The target was an IS110 family transposase from Sulfobacillus thermosulfidooxidans, or possibly one domain of that protein. Its binding site was built largely from loops and helices, with nonpolar patches lying among polar and charged groups.

Target sequence: MDSVLYVGIDTSLGAHVVCAMAADGHVVARTTVPNDQAGAEQFVAWLHPHAAPYARLAIGVEATSVYHVPLMEWLTQTPDLQRWQPTWYVLNPKVVQKFRETYVDRGKTDRADAALIADVMRFGRVTPWTRRIRAMRRCRS

The starting design was a minibinder of 66 residues: DDDEWYERQEEIYDAAREIIERLGSNNVEETLEYVEKLLKGAPEDVLEEVKEAITSNFRFRKGPTQ

The binder's first helix lay along target A63, S65, V69, P70 and E73, while its third helix reached target L13, Y67 and a pocket between N35 and W74. All structures and binding outcomes described here were computed from models of the two proteins together, and none was measured. Each variant was made from the running best, initially the starting design, and compared with it. Replacements always refer to the binder.

The first variant combined E10→Q and F60→Q. Binder E10 had rested against target V69, W129 and R131, hydrogen bonding to W129, while F60 occupied the pocket lined by target N35, D36, Q37, P70, L71 and W74. Predicted affinity decreased. The model could not place this variant reliably. A polar glutamine may have been a poor substitute for an aromatic ring among the pocket's nonpolar residues, although the lost charge at position 10 could also have mattered.

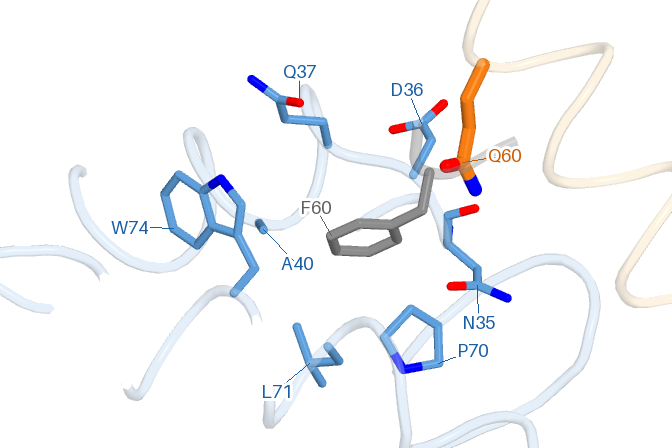
F60→Q laid onto the earlier design's pose near target N35, P70, L71 and W74, with the old side chain gray, the new one orange and target residues blue. Throughout, dashed lines are the polar contacts of just the one model drawn; a bond that most other predictions lack is treated as absent in the text.

Next came E18→V in the first helix and T55→W in the third. Binder E18 had only grazed target R140, and T55 had leaned on target L13. The pair was predicted to be harmless but no real improvement, and it was not kept. Neither new side chain held a steady target contact, suggesting that the original contacts contributed little.

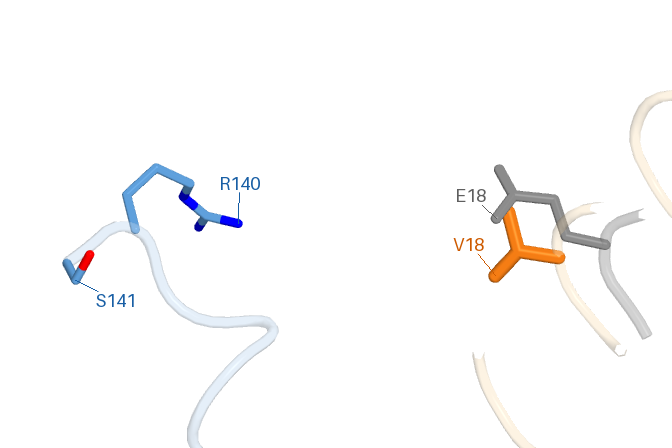
E18→V, shown with target R140 and S141.

The third variant carried D2→Y, Q9→N and F60→I. Binder D2 had brushed target N92, Q9 had touched target H68 and hydrogen bonded to the backbone of A63 and S65, and F60 had sat in the pocket. These replacements were predicted to diminish binding greatly, and no dependable pose emerged. Asparagine has less reach than glutamine and isoleucine lacks a broad ring, so either helix could have lost its footing.

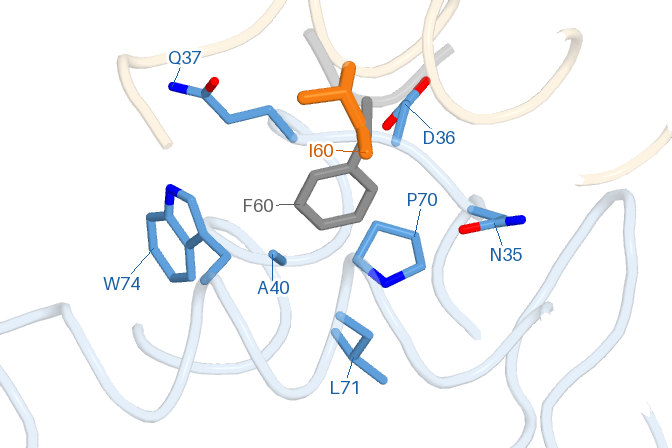
F60→I laid onto the earlier design's pose, among target N35, Q37, P70, L71 and W74.

R17→N and T55→F changed an arginine that formed a salt bridge with target E73 and the threonine beside target L13. The combination was predicted to be harmful. Its binding geometry was uncertain, but a short, neutral asparagine cannot preserve a salt bridge, which offered a plausible explanation.

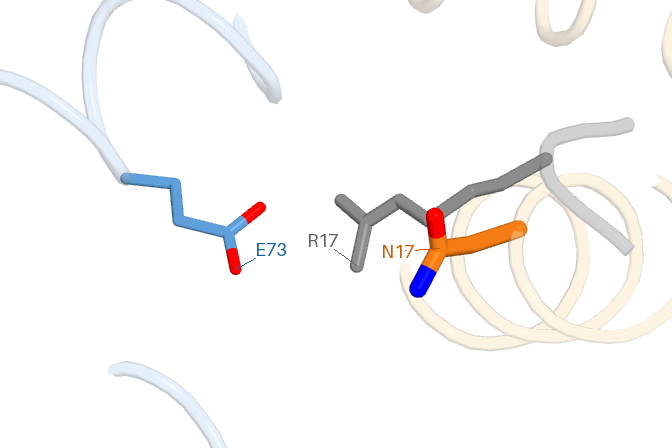
R17→N, shown with target E73.

Another variant paired E10→R with R17→A, altering the glutamate next to target V69, W129 and R131 along with the partner of target E73. Predicted affinity fell, and the complex could not be modeled with confidence. Both replacements may have spoiled the charge match: arginine brought positive charge toward target R131, and alanine left E73 without its partner.

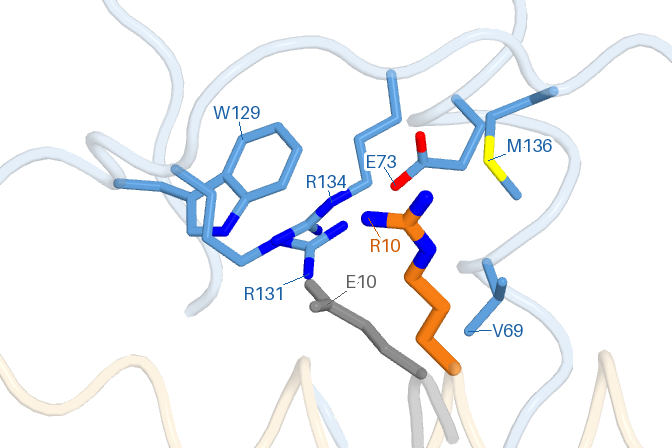
E10→R, with nearby target residues including V69, E73, W129 and R131.

W5→P and F60→W were then tried together. Binder W5 had lain against target A63 at the start of the first helix, and F60 was the pocket residue. Predicted affinity increased greatly, and this variant became the running best. P5 made only glancing contact with target A63. W60 kept the earlier pocket contacts, reached target A40 and hydrogen bonded to N35.

Elsewhere, binder A53 settled against target V66, and binder R59 engaged target N35 and the L13 backbone. Binder E10 lost its hydrogen bond to target W129, and binder D14 its salt bridge to target R131. Tryptophan's larger ring system, with its hydrogen bond donor, probably suited a pocket that was partly nonpolar and partly polar. Proline is often comfortable at the start of a helix, however, and may have shared the credit.

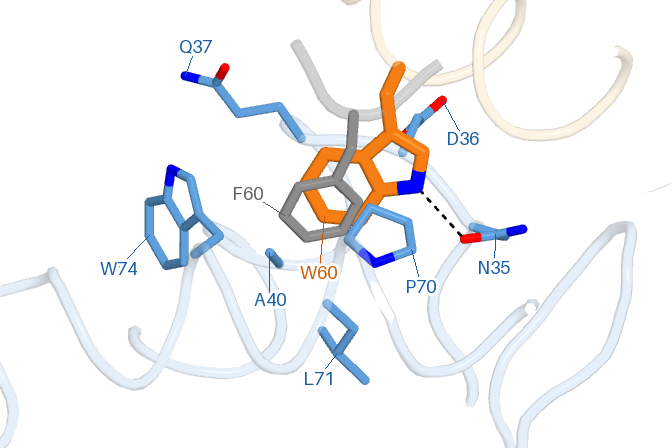
F60→W among target N35, D36, Q37, A40, P70, L71 and W74.

On this new background, Q9→N accompanied W60→F. Binder Q9 had bonded to the target backbone at A63 and S65 and also to H68, while W60 had spanned the pocket. The pair was predicted to be very harmful. N9 retained the backbone bonds but lost the H68 bond and the packing against A63. F60 gave up target A40, W74 and the hydrogen bond to N35. Both smaller side chains seemed to fit less completely, though their effects could not be separated.

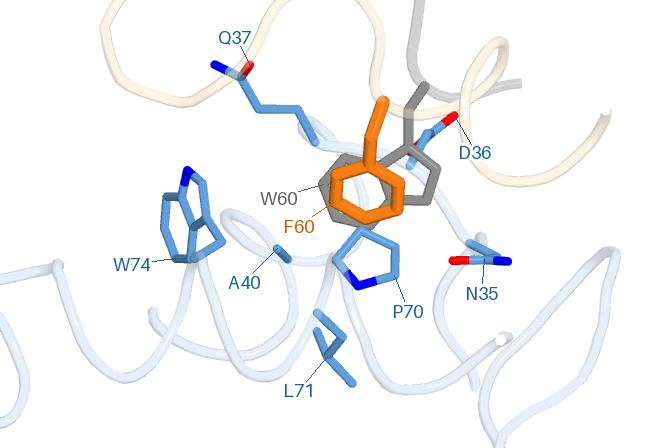
W60→F, shown with target N35, A40, W74 and their neighbors.

The following variant introduced D3→E, D14→S and R59→E. Binder D3 had no stable partner, D14 sat near the like charge of target E73, and R59 hydrogen bonded to the backbone of target L13, G14 and N35. A large decrease in predicted affinity followed. E3 skimmed target N92 and R132, S14 held no contact, and E59 only brushed target N35 and D36. Glutamate cannot donate hydrogen bonds to backbone carbonyls as arginine does, and that loss probably outweighed any relief of repulsion at position 14.

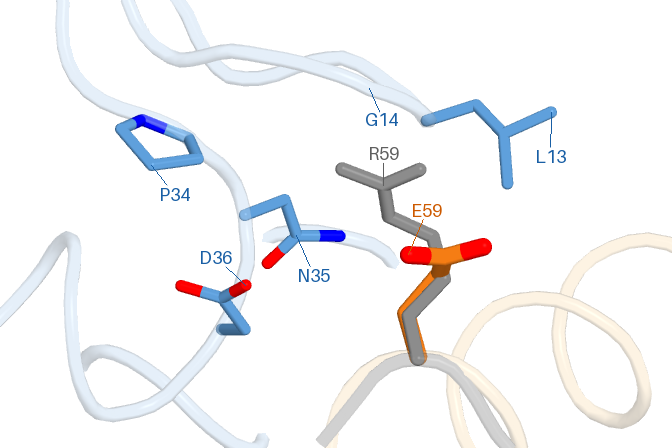
R59→E beside target L13, G14, P34, N35 and D36.

A53→V enlarged a third-helix residue touching target V66, and P64→K changed a loop residue with no lasting contact. Together they were predicted to diminish binding. V53 still met V66 and K64 grazed target Q37, but binder E52 lost its hydrogen bond to target S65. The branched valine may have crowded a closely fitted spot and shifted its neighbor.

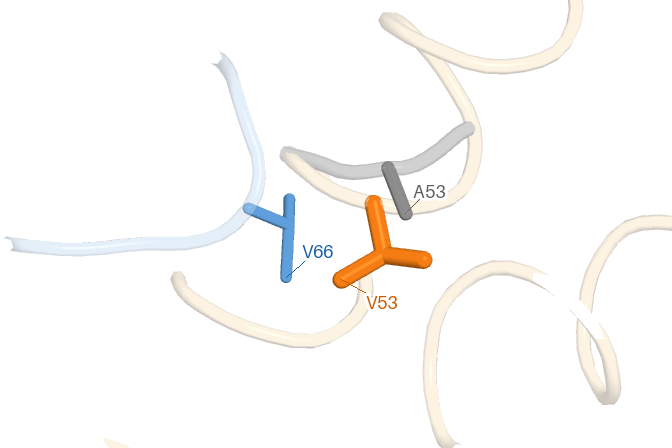
A53→V next to target V66.

E4→D was tested with Y13→H. Binder E4 lay in a loop without a steady partner, whereas Y13 covered target V69 and P70 from the first helix. Predicted affinity dropped steeply. D4 remained unengaged and H13 touched the same residues as the tyrosine. Binder Y6 gained contacts with target A63, L91 and N92, while binder A53 left target V66. These contacts did not readily explain the result, though the smaller, more polar histidine may have covered the nonpolar patch less well.

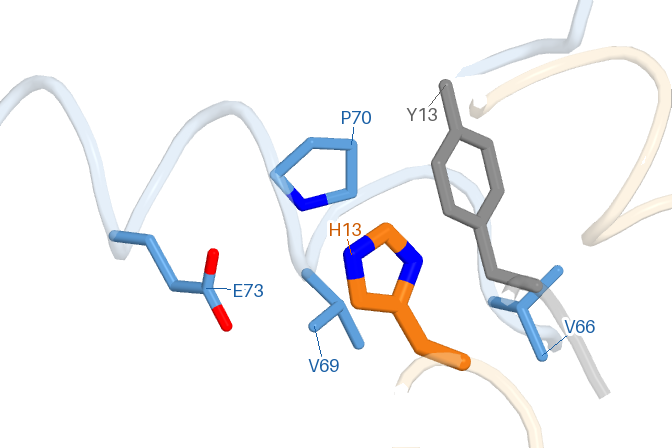
Y13→H, shown with target V66, V69, P70 and E73.

D14→H and E52→L replaced two acidic residues. Binder D14 had faced the negative charge of target E73, and E52 had hydrogen bonded to target S65 and Y67 while lying against the tyrosine. This variant was predicted to boost binding and became the running best. H14 formed a hydrogen bond with E73, and L52 kept the packing against Y67 without the polar bonds. The gain could have come from turning a repulsion into an attraction, from giving an aromatic ring a nonpolar neighbor, or from both.

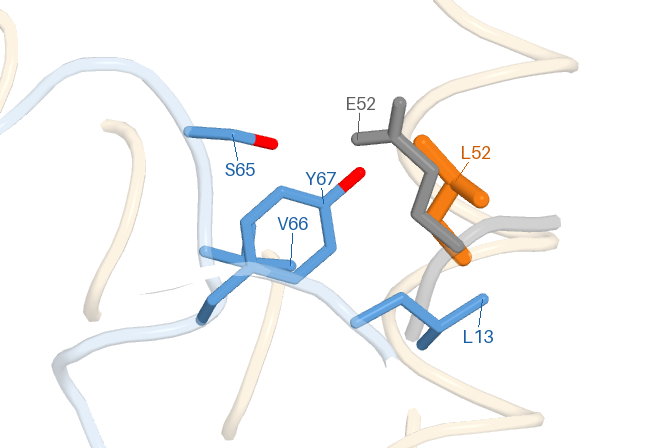
E52→L near target L13, S65, V66 and Y67.

The next variant combined H14→N, L52→S and W60→M, at positions that had engaged target E73, target Y67 and the pocket, respectively. It was predicted to be strongly harmful. With no trustworthy pose, the cause could only be inferred from chemistry. Serine offers little nonpolar surface to a tyrosine, and methionine has neither tryptophan's flat rings nor its hydrogen bond donor.

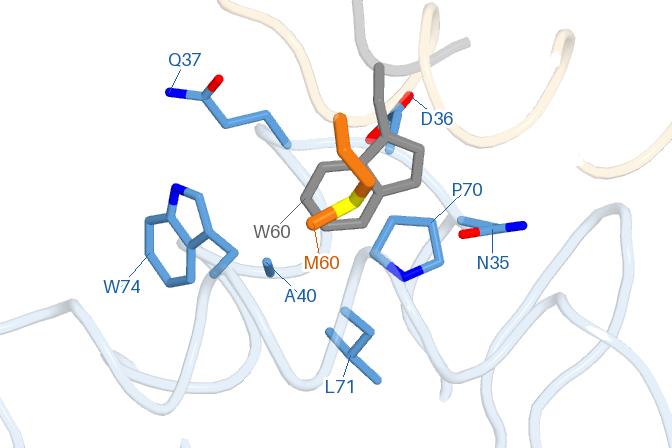
W60→M, shown with target N35, Q37, A40, P70, L71 and W74.

E4→S, Y6→D and A15→T fell in and just before the first helix. Of the old residues, only Y6 had a steady contact, with target V90. The set was predicted to be helpful and was carried forward as the running best. S4 rested on target N92, D6 stayed against V90 and formed a salt bridge with target R132, and T15 had no regular partner. Pairing an acid with the target's arginine was a likely contributor, although no variant tested it alone.

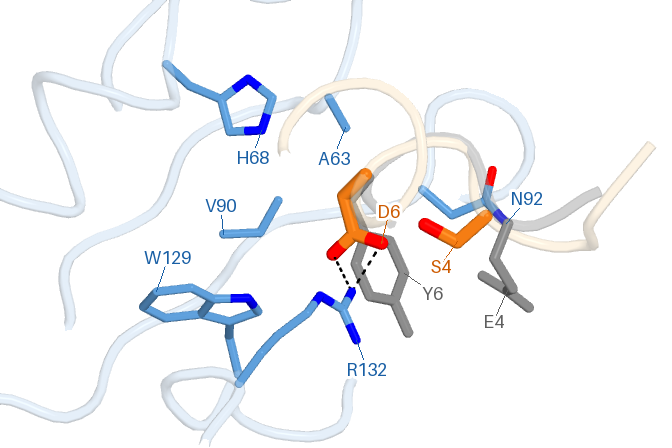
Y6→D and E4→S near target V90, N92, W129 and R132.

S4→Q, L52→V and S56→Q came next. Binder S4 had touched target N92, L52 had touched target Y67, and S56 had hydrogen bonded to target N35. Predicted affinity decreased sharply. Q4 lost its contact, V52 met target V66 and Y67, and Q56 bonded to the backbone of those same residues in place of N35. Binder P5, A53 and R59 lost their packing against target P93, V66 and G14, respectively. The longer side chain at position 56 may have made its new bonds at the cost of displacing the surrounding interface.

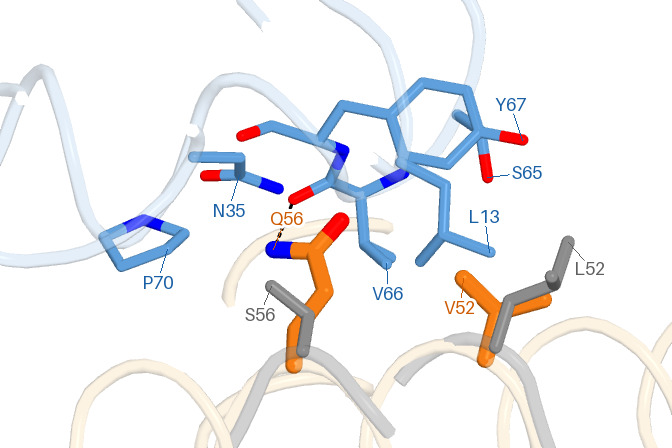
S56→Q and L52→V, shown with target N35, V66, Y67 and their neighbors.

Another variant brought together D3→L, S56→T and P64→S. Binder D3 had lightly touched target N92 and K94, S56 had bonded to target N35, and P64 had no consistent contact. The replacements were predicted to diminish binding severely. L3 found no partner, S64 met target Q37, and T56 lay against target P70 without the N35 bond. Binder W60 lost its bond to the N35 backbone, D6 its salt bridge, and P5 its contact with target P93. Even threonine's extra methyl group may have been too much beside the pocket, though the loop replacements could have contributed.

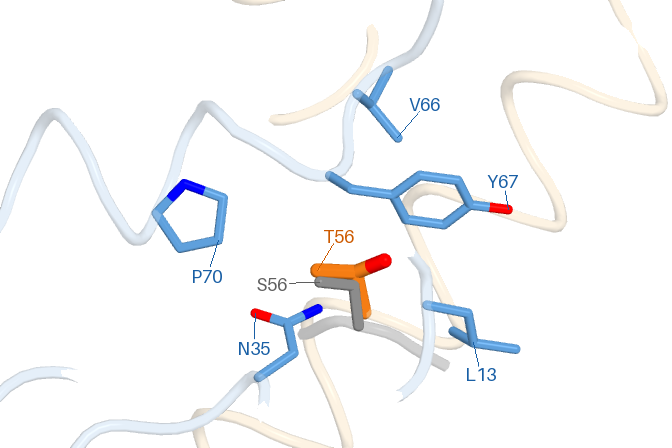
S56→T among target L13, N35, V66, Y67 and P70.

E7→R was paired with R59→W. Binder E7 had lain against target R132, and R59 had bonded to the backbone of target L13, G14 and N35. The predicted loss of affinity was large, and the model gave no reliable placement. Arginine at position 7 may have repelled R132, while a rigid tryptophan probably could not reproduce the spread of hydrogen bonds made by R59.

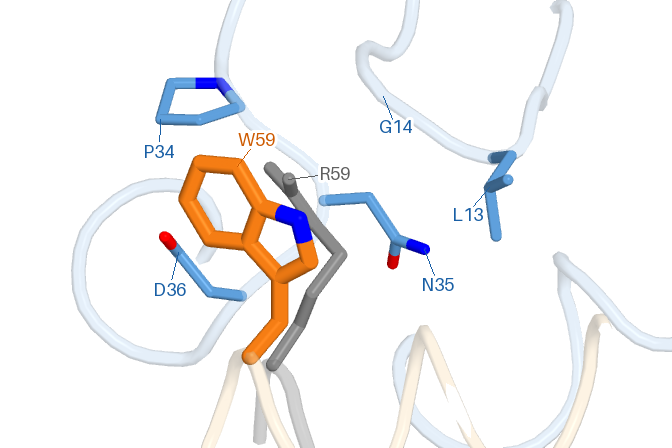
R59→W laid onto the earlier design's pose, beside target L13, G14, P34, N35 and D36.

The best design overall carried E4→S, W5→P, Y6→D, D14→H, A15→T, E52→L and F60→W. Its predicted binding was far better than that of the starting design, and its interface was modeled with confidence.

Final sequence: DDDSPDERQEEIYHTAREIIERLGSNNVEETLEYVEKLLKGAPEDVLEEVKLAITSNFRWRKGPTQ

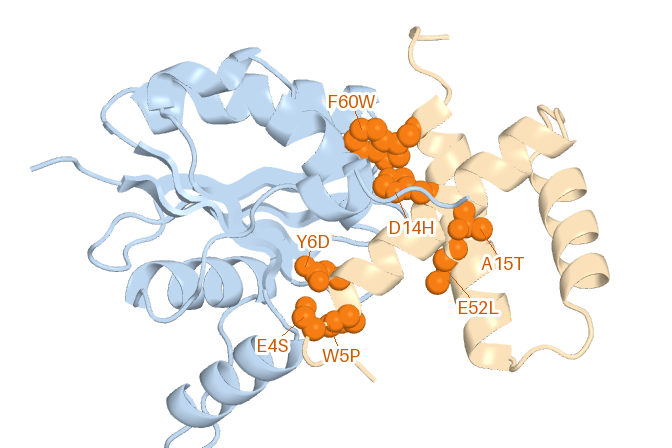
The whole final complex, with the target pale blue, the binder pale orange and the side chains that differ from the start as orange spheres.

Because replacements always came in groups, the preferences of individual positions remained inferences. On the binder's third helix, the predictions favored tryptophan at 60 to fill the pocket and bond to target N35, and arginine at 59 to donate hydrogen bonds to the target's loop backbone. They also favored small residues where the fit appeared close, serine at 56 and alanine at 53, with leucine at 52 against target Y67.

On the first helix, the predictions favored glutamine at 9 to reach target A63, S65 and H68, and tyrosine at 13 over target V69 and P70. Charge preferences followed the target's surface: acidic residues at binder positions 6, 7 and 10 faced target R132, while arginine at 17 and a hydrogen-bonding histidine at 14 suited target E73. The changes to avoid, by these predictions, were shrinking the side chains at 9, 13 or 60, enlarging those at 53 or 56, removing the arginines at 17 or 59, and bringing like charges together across the interface.